# Shaping an antibody against CheY

The target is chemotaxis protein CheY from Hyphomicrobiales, a member of a well-known family of bacterial response regulators. The site is a helix near its N-terminus, together with neighbouring loops and the edge of a strand.

Target sequence: MPDELVTILYADDDEDILSVATLSLEMVGGFTVNTCRSGREAIEEARRLRPDLIMLDVMMPGMDGPTAMGKIKADPDLAGIPVILLTARVRGAEVGEYLTLGADGVIAKPFDPMRLSDEVRGIWARAKAGGPPADAP

The binder is an antibody Fv, starting from these chains: VH: DVKLVESGGGLVKLGGSLKLSCAASGFTLHKAVMSWVRQTPEKRLELVATIILLTDYAYHPDTMKGRFTISRDNAKNTLYLQMSSLKSEDTALYYCARGMPTPPMVLGYWGQGTTLTVSS VL: DVVMTQTPLSLPVSLGDPASISCRSSQSLLQGNKKDNLHWYLQKPGQSPKLLIYKVSNRASGVPDKFSGSGSGTDFTLKISRVEAEDQGVYFCSQIYKFNTTFGGGTKLEIK

Binder residues carry H: for the heavy chain or L: for the light chain, and target residues have no prefix. Numbering is sequential along each chain. All structures and binding effects here are computed estimates that only experiments could confirm.

Each trial edits the best design so far, called the template, and is compared with it. Edits are carried forward only when they improve on the template. Because they come in pairs, credit for an outcome can seldom go to either one.

## The loops facing L23 and M114

Trial 1, L:N33Y + L:F99W, gives a much poorer predicted binder. In the starting design, L:F99 of CDR-L3 lies against a hydrophobic patch of L23, M27, V28 and M114, while L:N33 of CDR-L1 only grazes V6 and T32. Both replacements are larger and may crowd the interface, but the variant has no reliable modelled position, so its contacts cannot be read.

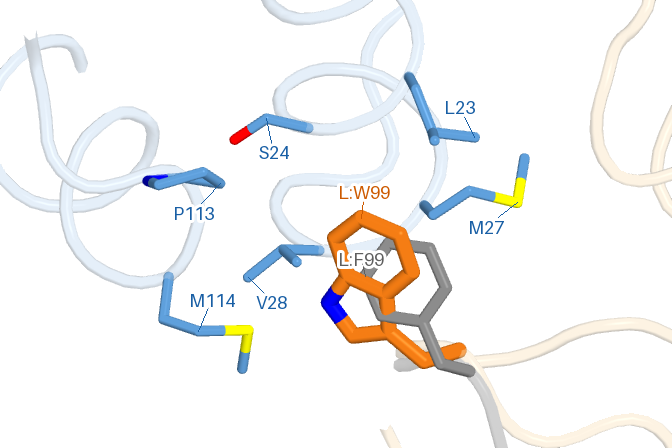
L:F99W near L23, M27, V28 and M114, with the old side chain gray, the new one orange and target residues blue. Only one of the repeated predictions is pictured each time, with dashes for its possible hydrogen bonds; the text goes by what most predictions agree on, which may be fewer bonds.

Trial 2, H:Y57Q + H:P103F, is also a much poorer predicted binder. H:Y57 of CDR-H2 rests on M114, and H:P103 of CDR-H3 meets T22 and E26. Glutamine removes an aromatic face from beside the methionine, while phenylalanine adds bulk and gives up proline's backbone rigidity. Either could matter, and the variant's placement is too uncertain to say which.

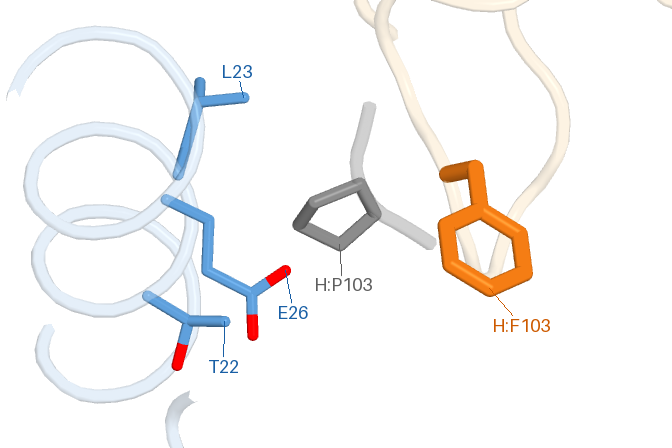
H:P103F near T22, L23 and E26, with the variant laid onto the template's pose.

## The two ends of the helix

In trial 3, H:H30R + L:D36N makes a better predicted binder. H:H30 of CDR-H1 only brushes D16, whereas the longer, positively charged arginine forms a salt bridge with it. Position L:36 makes no lasting target contact before or after, though nearby L:Q31 now lies against G30. The salt bridge is the most direct explanation, but an indirect effect of removing the aspartate's charge remains possible. Both edits enter the template.

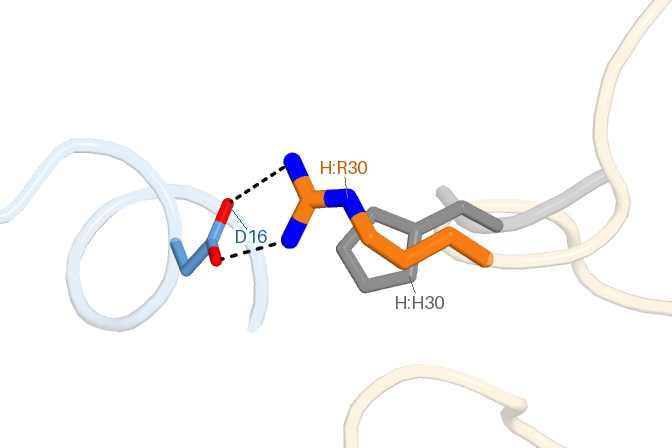
H:H30R beside target residue D16.

Trial 4, H:Y57M + L:K98G, yields a much poorer predicted binder. L:K98 of CDR-L3 lies against V28 and M114, a reminder that lysine's long hydrocarbon stem can serve as a nonpolar surface. Glycine removes that stem, and methionine replaces the H:Y57 ring beside M114. The variant finds no dependable position, perhaps because both edits disturb the same patch.

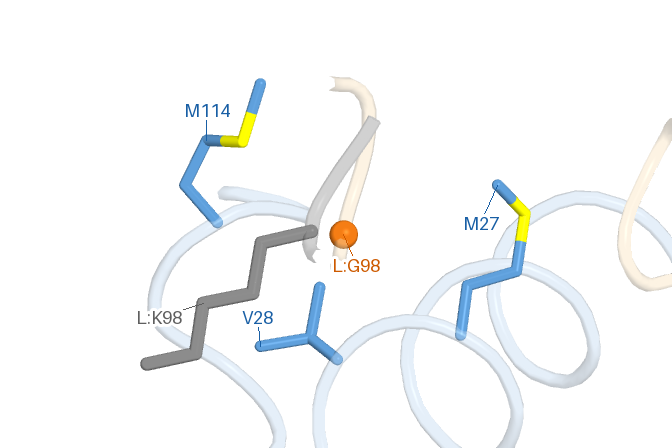
L:K98G near M27, V28 and M114.

With H:V33I + L:N33G, trial 5 is a poorer predicted binder. In the current template, L:N33 nestles against G30 and F31 and hydrogen-bonds to their backbone. Glycine loses these bonds and only skims E26, M27 and G30, and the L:Q31 contact with G30 goes too. In CDR-H1, isoleucine at H:33 touches L23 as faintly as valine does. Loss of the light chain's hold on the G30 loop is the likelier cause.

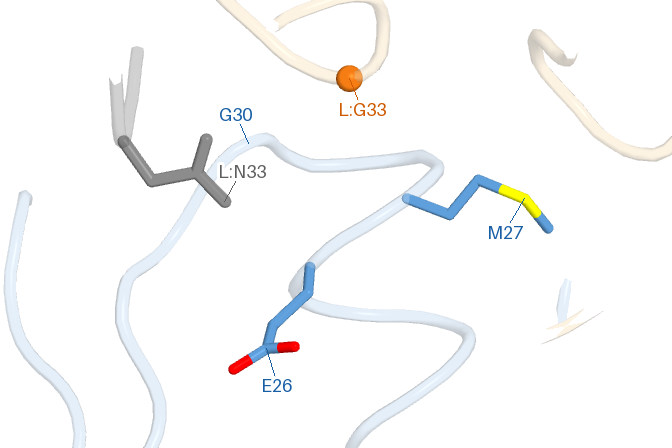
L:N33G near E26, M27 and G30, with the old binder laid onto the new pose.

## The middle of the helix and its neighbouring loops

Trial 6, H:V33A + H:P104I, likewise produces a poorer predicted binder. Alanine gives up the faint contact of H:V33 with L23. In CDR-H3, H:P104 sits against M27, but isoleucine only grazes S19 and L23, and neighbouring H:P103 leaves L23 and E26. The proline may help shape the loop, something a larger hydrophobic side chain cannot replace.

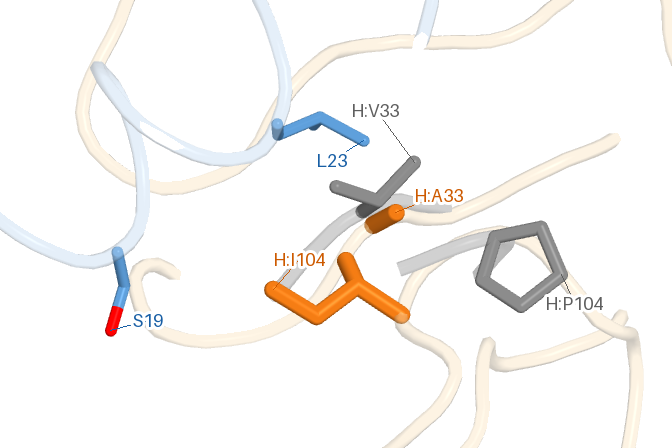
H:P104I and H:V33A near S19 and L23, with the old binder laid onto the new pose.

The H:Y57P + L:G32A variant of trial 7 is a poorer predicted binder. Proline does not keep the tyrosine's contact with M114, and alanine in CDR-L1 makes only glancing contacts, as the glycine does. L:K34 gains a salt bridge with E4 and H:V33 settles against L23, but H:I52 and H:P103 leave L23, and H:T55 leaves V20. A peripheral charge pair apparently cannot offset the lost packing.

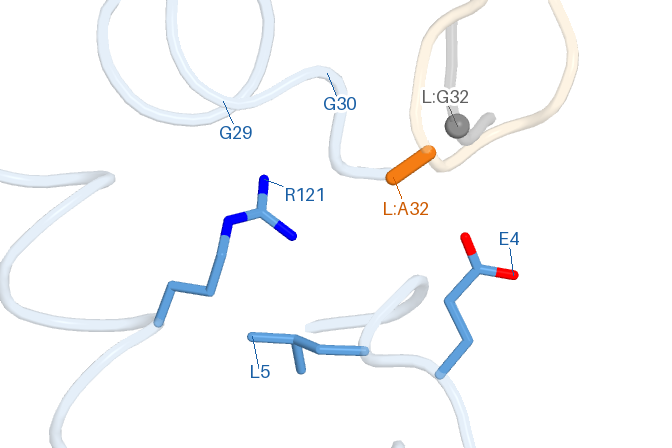
L:G32A near E4, L5, G29 and G30.

## CDR-H2 along D16, S19 and V20

Trial 8 introduces H:L54F + L:I96T and gives a much better predicted binder. H:L54 covers D16 and V20, and the broader phenylalanine ring also reaches S19. Its neighbour H:L53 now meets S19 and L23, and H:P104 gains L23. In CDR-L3, threonine at L:96 keeps the isoleucine's contact with M27.

The gain comes despite H:K31 losing its salt bridge with D16 and H:P103 leaving L23 and E26. Fuller coverage of the helix by CDR-H2 is a plausible reason, although the threonine may contribute. Both edits join the template.

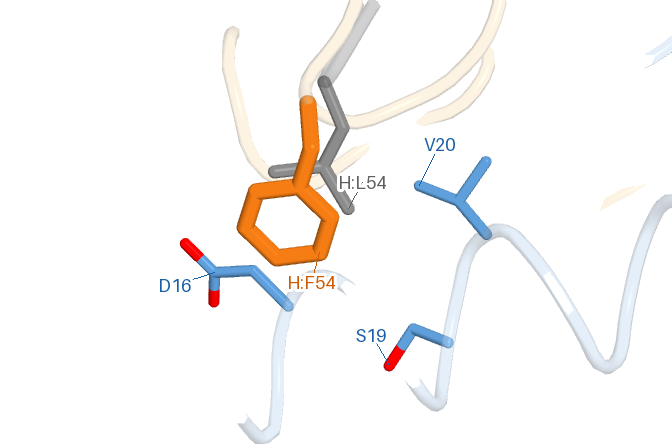
H:L54F beside D16, S19 and V20.

Trial 9, H:L53R + H:T102D, is about equally good as a predicted binder. Arginine exchanges the leucine's packing against S19 and L23 for a hydrogen bond to S19, and L:N37 gains contact with M27. Position H:102 in CDR-H3 has no steady contact with either side chain. The polar bond may roughly compensate for the lost packing, and the template stays as it is.

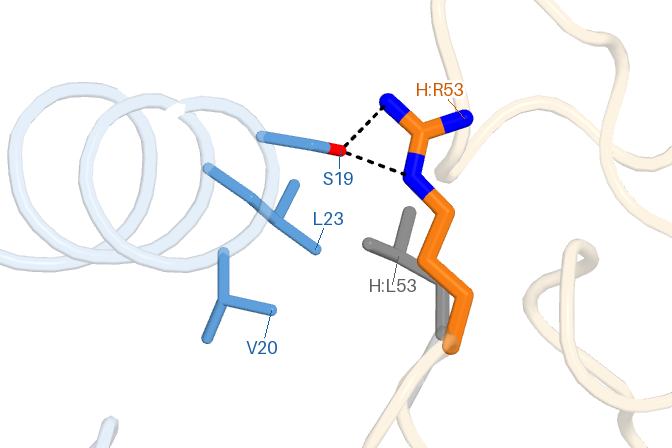
H:L53R near S19, V20 and L23.

In trial 10, H:I52V + H:F54L gives a much poorer predicted binder. The shorter valine meets V20 instead of L23. Leucine at H:54 touches D16, I17 and V20 but misses S19, and H:L53 loses both S19 and L23. H:K31 regains its salt bridge with D16, without rescuing the design. This supports a role for the phenylalanine, though the valine edit prevents a clean test.

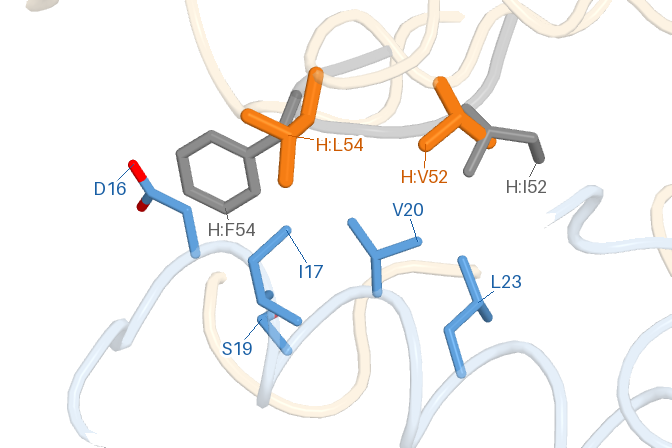
H:F54L and H:I52V near D16, I17, S19, V20 and L23.

Trial 11, H:F54A + H:M105L, is a much poorer predicted binder too. Alanine retains D16 but reaches neither S19 nor V20, and H:L53 again loses its contacts. In CDR-H3, leucine keeps the methionine's partners, L23 and M27. L:K98 loses a backbone hydrogen bond with M27, while H:K31 gains a salt bridge with E15. The missing ring seems the larger disturbance.

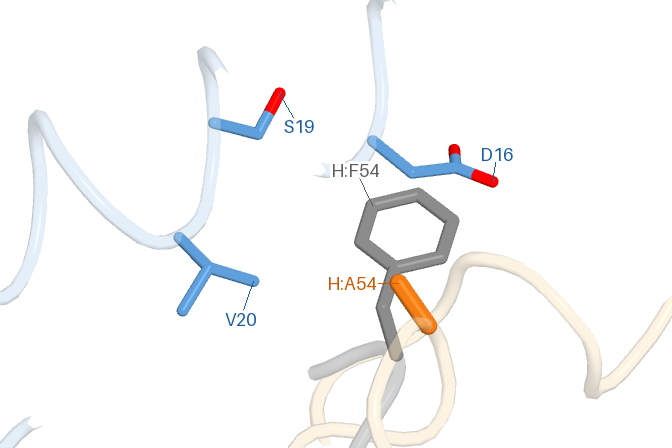
H:F54A beside D16, S19 and V20.

With H:F54Y + L:N37R, trial 12 makes a much poorer predicted binder. The antibody shifts on the target, and tyrosine lies against I17, V20, P110 and F111, away from D16 and S19. The H:R30 salt bridge and the H:L53 contacts disappear. At L:37 in CDR-L1, arginine only brushes M27, as asparagine does. The tyrosine's hydroxyl may not fit where phenylalanine sits, but the arginine could also drive the shift.

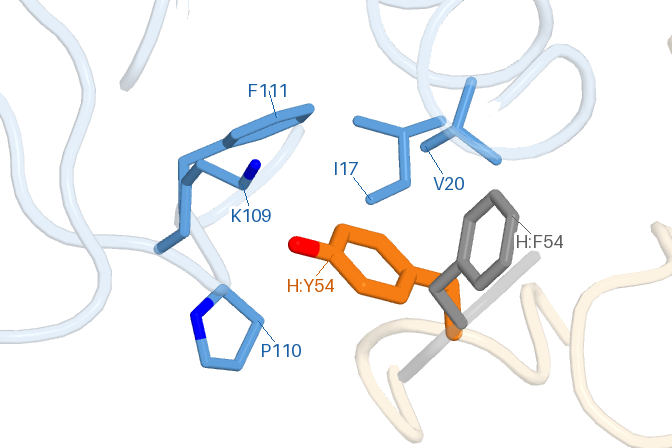
H:F54Y near I17, V20, P110 and F111, with the old binder laid onto the new pose.

## The patch around M27, V28 and M114

Trial 13, H:F54K + L:F99S, results in a much poorer predicted binder. It replaces the ring over D16, S19 and V20 with a flexible, charged chain. It also puts a small polar residue where L:F99 meets L23, V28, P113 and M114. No trustworthy pose emerges, which is consistent with losing nonpolar cover in both places.

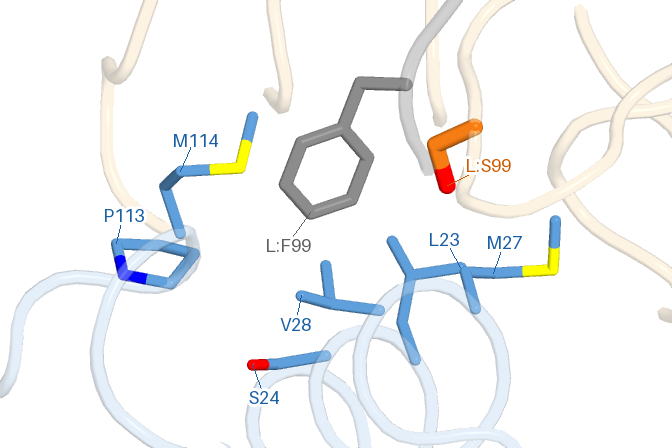
L:F99S near L23, V28, P113 and M114, with the variant laid onto the template's pose.

The H:Y59I + L:N37D pair in trial 14 gives a poorer predicted binder. Isoleucine in CDR-H2 loses the tyrosine's light touch on M114, while aspartate sits more firmly against M27 than asparagine does. H:Y57 gains a hydrogen bond to D112 and L:F99 gains M27, but L:F99 leaves P113, L:K98 leaves M114 and H:L53 leaves S19. These mixed changes offer no clear explanation, though a charge beside methionine may be costly.

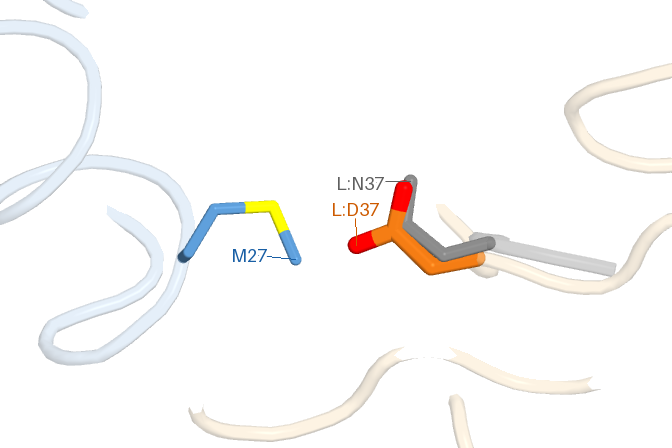
L:N37D beside target residue M27.

Trial 15, L:N33M + L:F99W, is a much poorer predicted binder. Methionine lacks the amide that asparagine can offer the backbone around G30 and F31, and tryptophan enlarges the ring facing the hydrophobic patch. As in trial 1, the variant cannot be placed reliably. Both trials change the same two positions, so neither singles out the tryptophan.

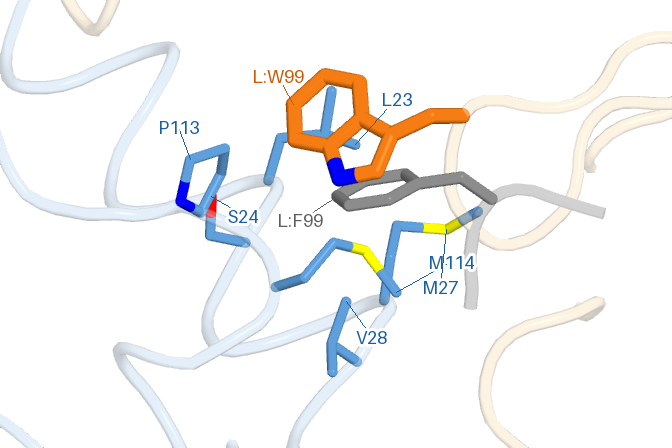
L:F99W near L23, V28, P113 and M114.

In trial 16, L:T96S + L:F99I yields a much poorer predicted binder. Serine removes a methyl group from the residue against M27, and isoleucine is a smaller, branched substitute for the flat ring of L:F99. The pose is again unresolved. Hydrophobicity alone may be insufficient at L:99, although the serine could share the blame.

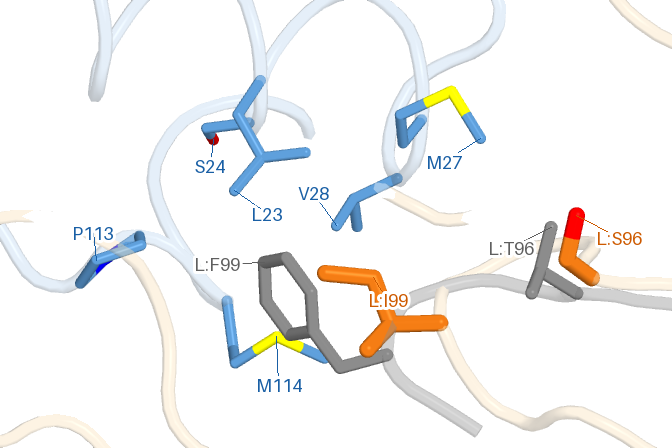
L:F99I and L:T96S near L23, M27, V28 and M114.

Trial 17, H:V33A + H:M105P, gives a much poorer predicted binder. H:M105 spans L23 and M27, whereas proline keeps only M27. Alanine loses its faint touch on L23, and H:I52 trades L23 for P113. H:L53 also leaves S19, and L:K98 loses its backbone bond with M27. Uncovering L23 from several sides probably matters, as may proline's constraint on CDR-H3.

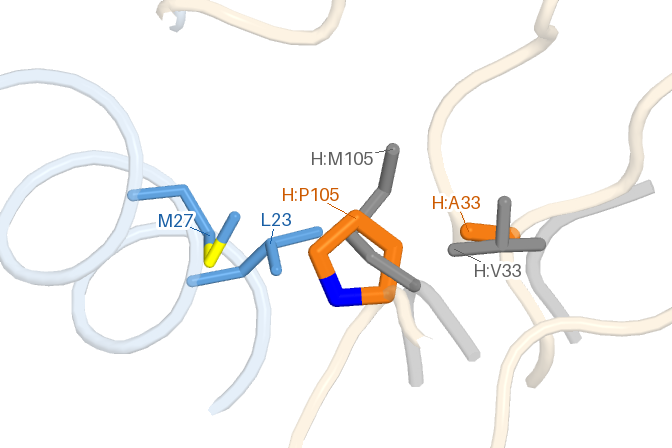
H:M105P and H:V33A near L23 and M27.

## The whole interface

The best design overall comes from trial 8 and carries H:H30R + H:L54F + L:D36N + L:I96T. It is a much better predicted binder than the start, and its interface is modelled with confidence.

Final sequences: VH: DVKLVESGGGLVKLGGSLKLSCAASGFTLRKAVMSWVRQTPEKRLELVATIILFTDYAYHPDTMKGRFTISRDNAKNTLYLQMSSLKSEDTALYYCARGMPTPPMVLGYWGQGTTLTVSS VL: DVVMTQTPLSLPVSLGDPASISCRSSQSLLQGNKKNNLHWYLQKPGQSPKLLIYKVSNRASGVPDKFSGSGSGTDFTLKISRVEAEDQGVYFCSQTYKFNTTFGGGTKLEIK

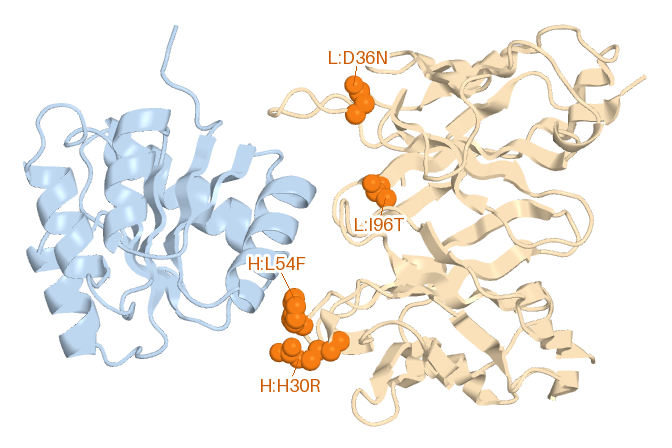
The final complex, with the target pale blue, the binder pale orange and side chains that differ from the start as orange spheres.

The predictions favor close nonpolar coverage of the helix. H:F54 supplies a plain aromatic ring over D16, S19 and V20, with H:T55 beside V20. H:I52, H:L53, H:P104 and H:M105 surround L23, while H:M105 and L:T96 meet M27. At the adjoining patch, the favored arrangement has L:F99 against L23, V28, P113 and M114, flanked by the ring of H:Y57 and the long side chain of L:K98.

Polar contacts complete the favored interface: a positive H:R30 pairs with D16, L:N33 bonds to the backbone of G30 and F31, and the backbone of L:K98 bonds to that of M27. Position H:53 appears to tolerate a hydrogen-bonding arginine, and H:102 an aspartate.

With the caution that every edit is tested alongside another, the predictions argue against replacing H:F54, H:Y57, L:N33 or L:F99, shortening the side chains around L23, or exchanging the CDR-H3 prolines. They also give no support to trading central packing for an extra salt bridge at the edge.